Biochemist: The target is a DUF3347 domain-containing protein from Mucilaginibacter: MLKNKTILFALLVTLCTLNLRAQNHGSKNNIDTLVNSYMAIKSALIANNGTAAHYKANEMFNILKSQPDKGLSKDQRKVLIDYIDRLLDDGRLINESTDADEQRVHFATLSKNMYHLLKGLKANTYPIYEQYCPMKKTYWLSKKKVIENPYYNDYSKMLNCGNVTETLAPAK

The starting design is a 64-residue minibinder: MSYEEMMKIFYEHSLEIFKKVLRENGIDLDDEEARKLFEEYSKENGLGGDMKEITEKYIEKYLR

In silico complex, binder last:
Amino acid sequence: MLKNKTILFALLVTLCTLNLRAQNHGSKNNIDTLVNSYMAIKSALIANNGTAAHYKANEMFNILKSQPDKGLSKDQRKVLIDYIDRLLDDGRLINESTDADEQRVHFATLSKNMYHLLKGLKANTYPIYEQYCPMKKTYWLSKKKVIENPYYNDYSKMLNCGNVTETLAPAK
Amino acid sequence: MSYEEMMKIFYEHSLEIFKKVLRENGIDLDDEEARKLFEEYSKENGLGGDMKEITEKYIEKYLR
């Protein structure tokens, strides 16, 4: 009796892990649109353009309000639900300012929340690199290994300062 | 924070990553040895970036 419960539990755990891997196939376009909206905010901050970051944060906010869950599995939808309100708040806070230094405070939070969402979804179709600034102790995400630090303007000697901390490998 | 202070933070952070990657590859240097090697590494490769990959290539090239 006890041995049968142990075997059943192990089979259920194995089956759950297989189902999670198989379920990642169908979310490509919705997640790509969200990731691109994040990258647009980052690019505005790299350029030290708070007005552009303001508008790009509004775009990301509107994408999130549409609840971009089309094609997500049940487990992926749970991950989105866990982070969507936090991401909406991050987008709102960046959108409420045109001062890039104020926006960078909220961009650091946005970057952490986006990282956790993407890591849990496992739905990105290209590599995404988590990068880190040891001077500011802040993270960001990039499609490129090349360091372009969004926490300093592009006229700063610190633009290329940072390191890659993790790669979110592409899903199928 | 001054430029000099920021670069010191960046240097020391990069050194700690370098030492970690060396240990992961079976190379366990004391602090003085690691700093000496890292001076040579950083002249060739700079600081930061994808240090796991760059350090592993450095090991393959020079420390195999």

Where do they meet?

Structural biologist: All structures and outcomes here are computed, and none is measured in an assay. On the binder's first helix, Tyr3, Met6 and Met7 gather around the target's Met158. Binder Ile9, Phe10 and His13 cover a patch formed by target Tyr132, Pro134, Met135, Cys161 and Gly162. In a binder loop, Gly49 makes backbone hydrogen bonds with target Gly162 and Val164. Its neighbour Asp50 and Glu53 of the third helix form salt bridges with target Lys145.

Biochemist: What does S14N+G46Q do?

Structural biologist: The calculation favors it, so it becomes the reference, the design that further swaps build on and are compared with. Ser14, on the first helix, has no steady target contact, whereas Asn14 hydrogen-bonds to target Asn163. Binder His13 loses its own bond to Asn163, and Phe10 gains contact with target Pro134. Loop position 46 has no steady contact before or after. Asn14 may be the contributor, but neither swap is tested alone.

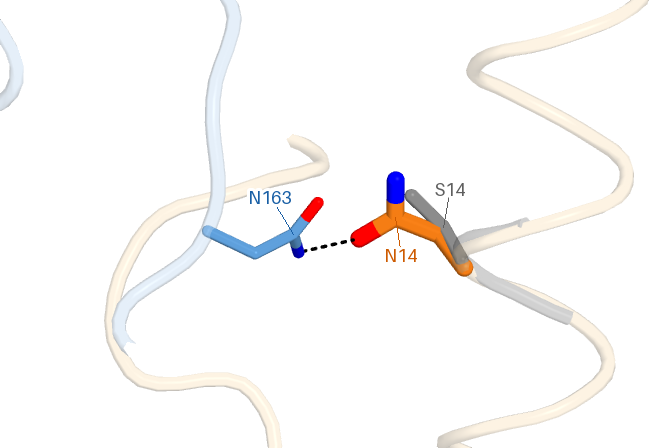
S14N beside target Asn163, with the old side chain gray, the new one orange and the target blue. Only one of the repeated predictions is pictured each time, with dashes for its possible hydrogen bonds; the text counts only contacts that most of the models share.

Biochemist: And M6I, on the first helix?

Structural biologist: It is expected to reduce affinity. Met6 touches target Met135, Tyr152 and Met158, while isoleucine keeps only the methionines, probably because it is too short to reach Tyr152. Elsewhere, binder Met7 picks up target Cys161 and binder Ile9 loses target Pro134.

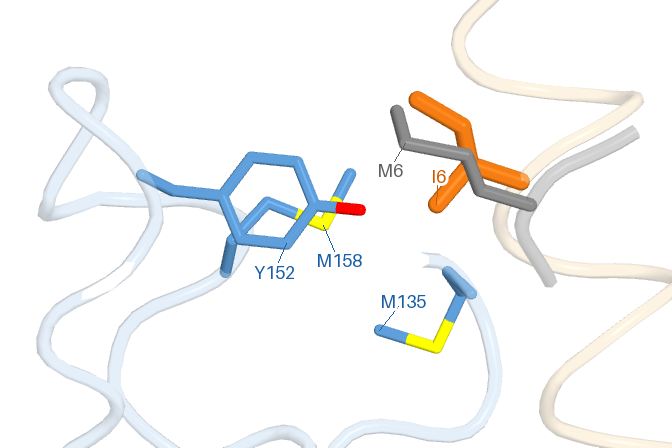
M6I with target Met135, Tyr152 and Met158.

Biochemist: What about F10V?

Structural biologist: That variant is strongly disfavored by the calculation. The Phe10 ring lies against target Pro134, Met135, Cys161 and Gly162, and with valine the binder cannot be placed reliably. A small side chain presumably cannot span that patch.

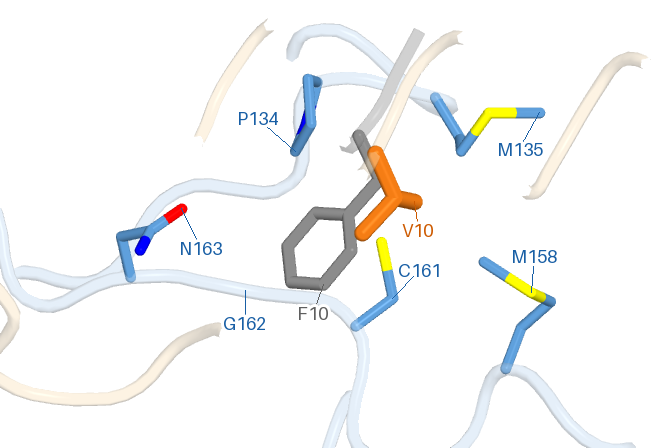
F10V with target Pro134, Met135, Cys161 and Gly162.

Biochemist: How does I9Q fare, next door?

Structural biologist: It is expected to be a weaker binder. Ile9 rests on target Pro134 and Met135. Glutamine stays against Met135 but hydrogen-bonds to the Pro134 backbone, which apparently does not repay the lost nonpolar contact.

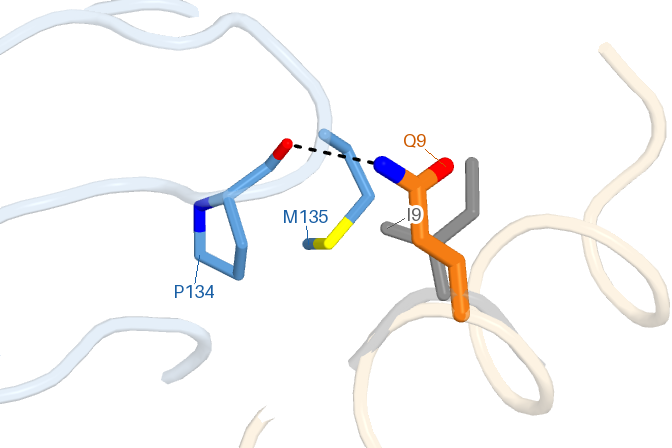
I9Q with target Pro134 and Met135.

Biochemist: What happens with G48T, in the loop?

Structural biologist: Expected affinity drops sharply. Gly48 only grazes target Gly162 and Asn163, while threonine hydrogen-bonds to the backbone of target Asn160 and Gly162. Those gains don't explain the result. Perhaps the loop needs a backbone shape that glycine adopts more easily.

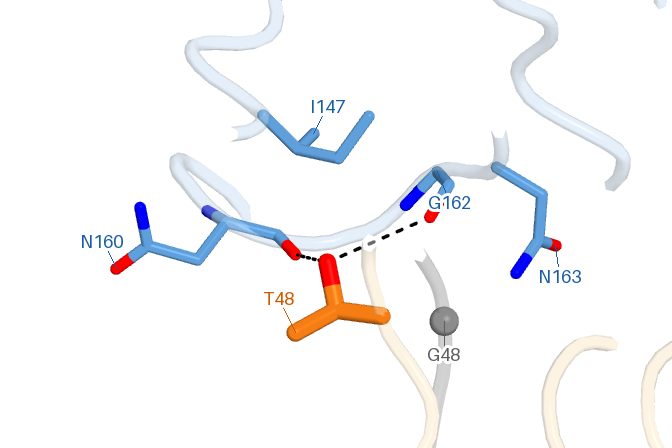
G48T with target Ile147, Asn160, Gly162 and Asn163.

Biochemist: And D50I, in the same loop?

Structural biologist: The calculation disfavors it heavily. Asp50 pairs with target Lys145 and leans on target Val164, but the isoleucine variant has no dependable predicted placement. A nonpolar side chain cannot form that salt bridge, which may be the cause.

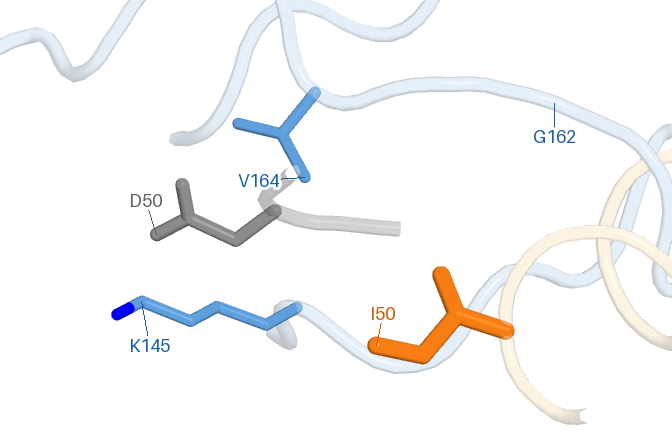
D50I laid onto the earlier design's pose, with target Lys145, Gly162 and Val164.

Biochemist: What does D50N give?

Structural biologist: An expected weaker binder, though the drop is smaller. Asparagine has about the shape of aspartate without the charge. The salt bridge to target Lys145 disappears and only a faint touch on Val164 remains, suggesting that the charge matters.

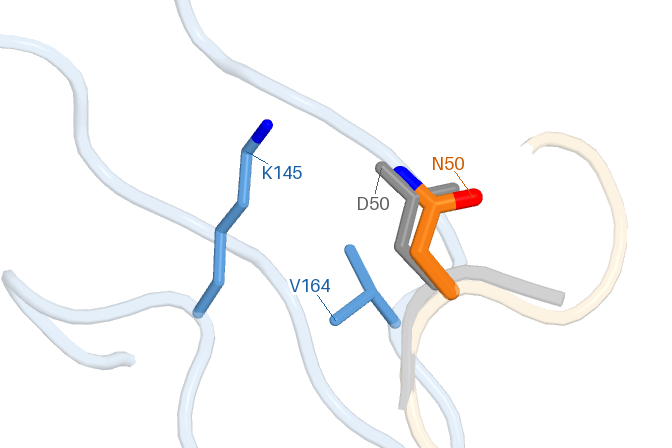
D50N with target Lys145 and Val164.

Biochemist: Back on the first helix, what about F10K?

Structural biologist: It is expected to reduce affinity greatly. The binder is modelled in a different pose, with Lys10 against target Ile81 and Asp82. There it hydrogen-bonds to the Asp82 backbone, pairs with target Asp85 and sits near the like charge of target Arg86. The largely nonpolar patch under Phe10 probably accommodates a charge poorly.

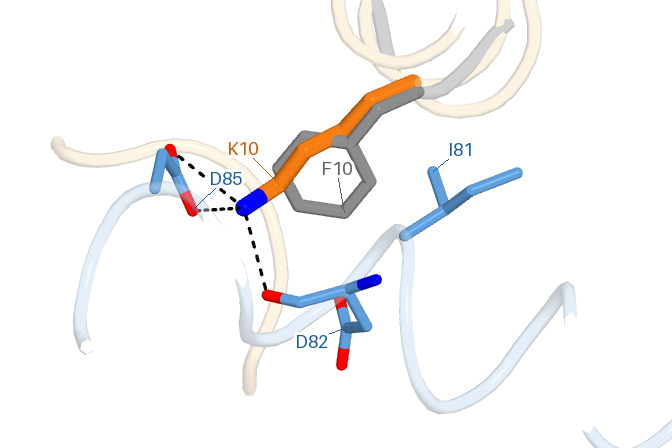
F10K with the old binder laid onto the new pose, beside target Ile81, Asp82 and Asp85.

Biochemist: And F10W+N14F?

Structural biologist: The pair is strongly disfavored by the calculation. No trustworthy pose emerges, so the new contacts are unknown. Tryptophan may crowd the Phe10 site, and Phe14 cannot replace the side-chain hydrogen bond to target Asn163, but the two effects cannot be separated.

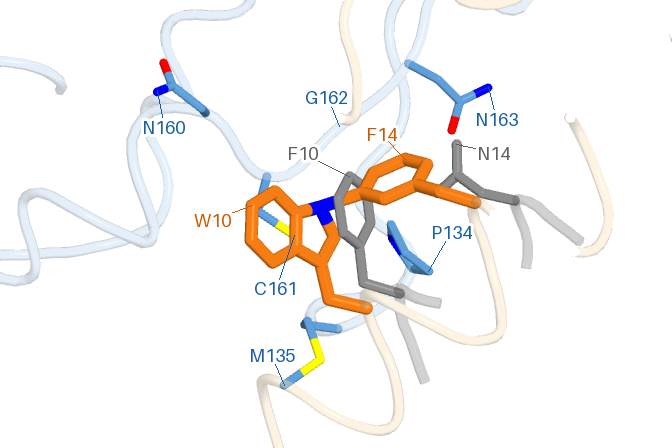
F10W+N14F with target Pro134, Met135, Cys161, Gly162 and Asn163.

Biochemist: How about M6L+D50E?

Structural biologist: This variant is expected to be a much weaker binder, and its position on the target is uncertain. Leucine may fall short of target Tyr152, which Met6 touches. Glutamate keeps the charge of Asp50, but its extra length may fit poorly beside target Lys145. Either swap, or both, could be responsible.

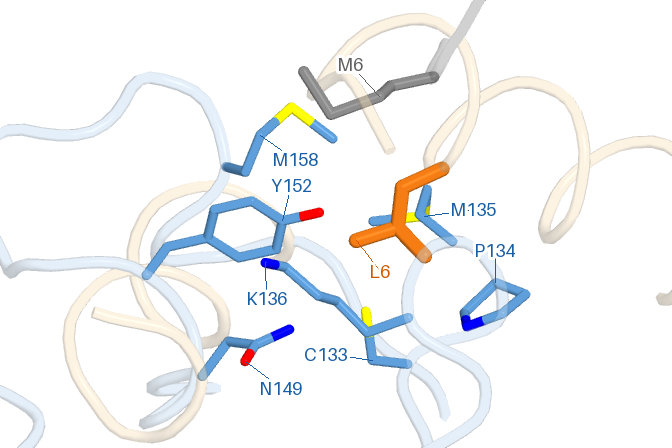
M6L in the variant laid onto the earlier design's pose, with target Met135, Tyr152 and Met158.

Biochemist: What does M6E do?

Structural biologist: It is expected to enhance affinity, and joins S14N+G46Q in the reference. Like methionine, glutamate touches target Met135, Tyr152 and Met158, and it adds a hydrogen bond to Tyr152. Its unbranched stem plausibly preserves the nonpolar contact while carrying a carboxylate to the tyrosine hydroxyl.

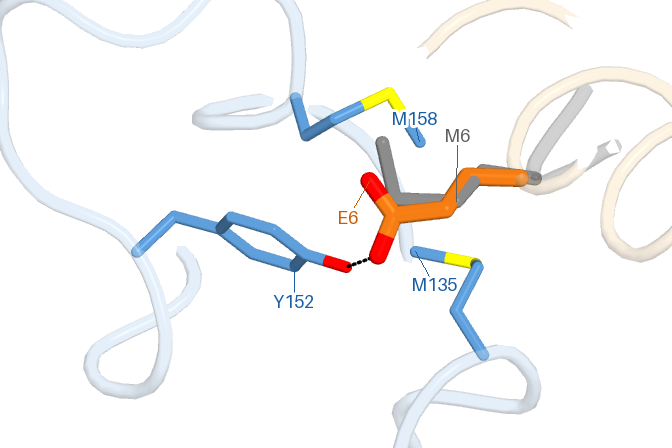
M6E with target Met135, Tyr152 and Met158.

Biochemist: And H13L, further along that helix?

Structural biologist: The calculation disfavors it by a wide margin. His13 sits against target Tyr132 and Pro134, and with leucine the prediction settles on no clear arrangement. A flat, polar ring may suit those two target rings better than a branched aliphatic group does.

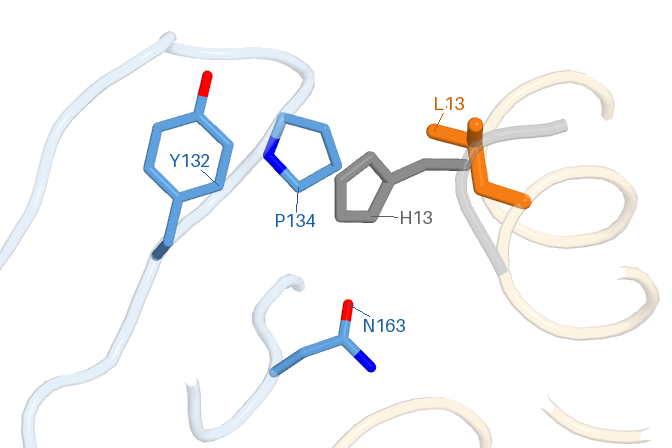
H13L with target Tyr132, Pro134 and Asn163.

Biochemist: What about Y3E, near the start of the helix?

Structural biologist: That swap is expected to reduce affinity. Tyr3 lies across target Lys157 and Met158. Glutamate retains only Lys157, with no salt bridge predicted, so uncovering the methionine is the likely cost.

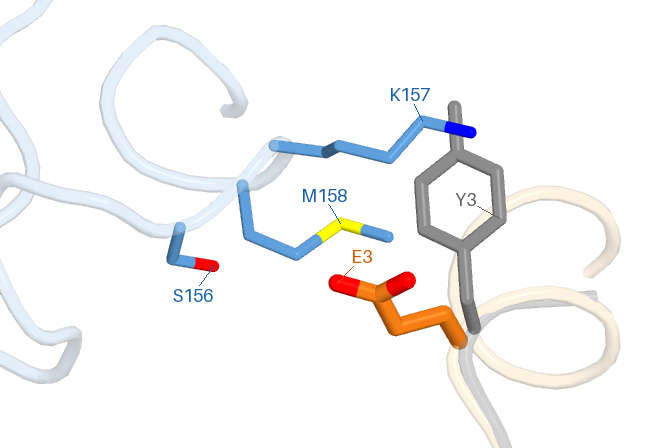
Y3E with target Ser156, Lys157 and Met158.

Biochemist: How does Y62H fare, on the third helix?

Structural biologist: It is favored by the calculation and is carried into the reference. Neither tyrosine nor histidine makes steady contact with the target here, so the contacts don't explain the gain.

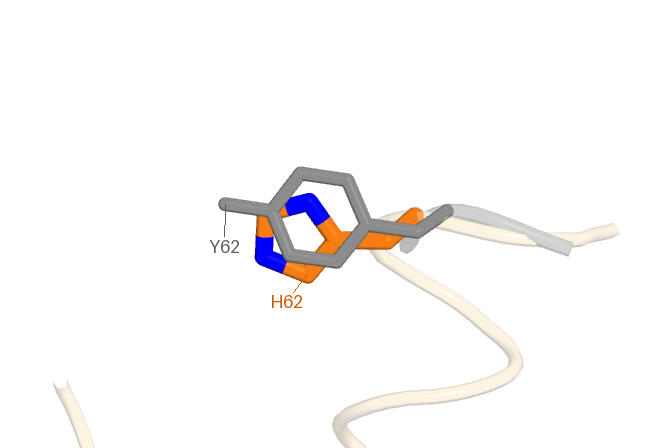
Y62H, with no target residue close enough to draw.

Biochemist: And F10M+E53K?

Structural biologist: Expected affinity falls steeply, and the complex cannot be modelled with confidence. The variant removes the Phe10 ring and puts a positive charge where Glu53 pairs with target Lys145. Repulsion is plausible, but this variant alone cannot apportion the loss.

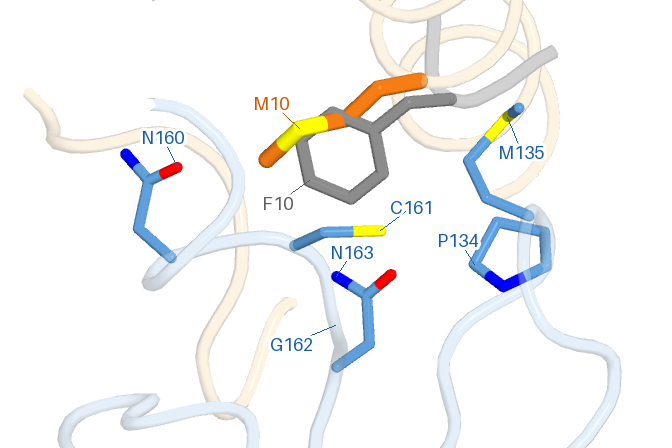
F10M from the paired swap, with target Pro134, Met135, Cys161 and Gly162.

Biochemist: What does F10M do by itself?

Structural biologist: It is disfavored by the calculation, though less than the pair, which suggests E53K adds its own penalty. Methionine reaches the same target residues as phenylalanine: Pro134, Met135, Cys161 and Gly162. A flexible chain may cover them less snugly than a rigid ring.

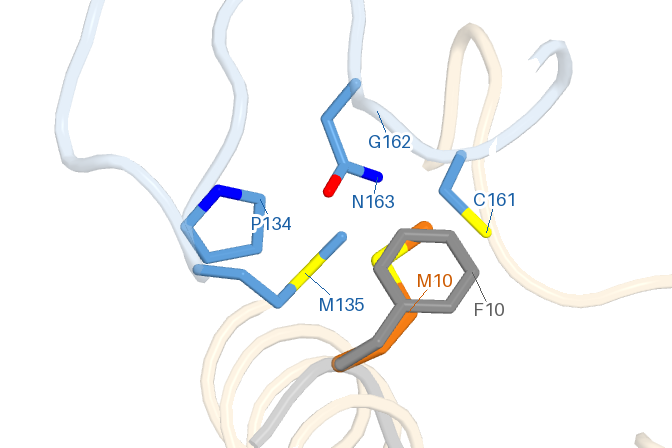
F10M alone, with target Pro134, Met135, Cys161 and Gly162.

Biochemist: And F10T?

Structural biologist: It is expected to be a far weaker binder. As with valine, no reliable pose is found. Threonine is small, branched and partly polar, so it probably leaves bare much of the patch that Phe10 covers.

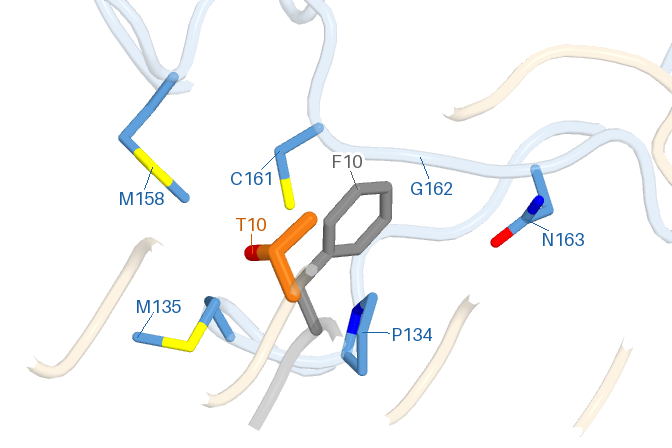
F10T with target Pro134, Met135, Cys161 and Gly162.

Biochemist: Which design comes out best overall?

Structural biologist: The one carrying M6E+S14N+G46Q+Y62H, which is expected to be a much stronger binder than the start and has a confidently predicted interface: MSYEEEMKIFYEHNLEIFKKVLRENGIDLDDEEARKLFEEYSKENQLGGDMKEITEKYIEKHLR

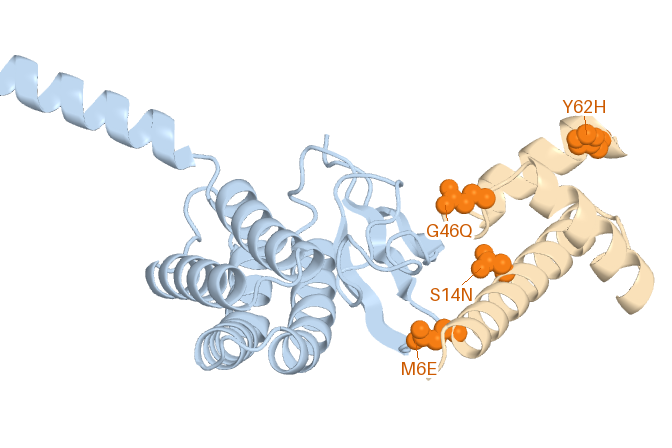
The final complex, with the target pale blue, the binder pale orange and the side chains that differ from the start as orange spheres.

Biochemist: So what does this target want from a binder?

Structural biologist: The predictions favor a helix that covers the target's Pro134 and Met135 region with Phe10, flanked by nonpolar Ile9 and the ring of His13, while Tyr3 covers target Met158. Around that core, they favor Glu6 reaching target Tyr152, and possibly Asn14 bonding to target Asn163. They also favor keeping binder Gly48 beside the backbone bonds of Gly49, with acidic Asp50 and Glu53 facing target Lys145.

They argue against small, flexible or charged replacements for Phe10, isoleucine at position 6, and removing negative charge near target Lys145. An added hydrogen bond is not enough by itself: Gln9 and Thr48 both bond to the target and are disfavored, whereas Glu6 adds its bond while keeping nonpolar contact.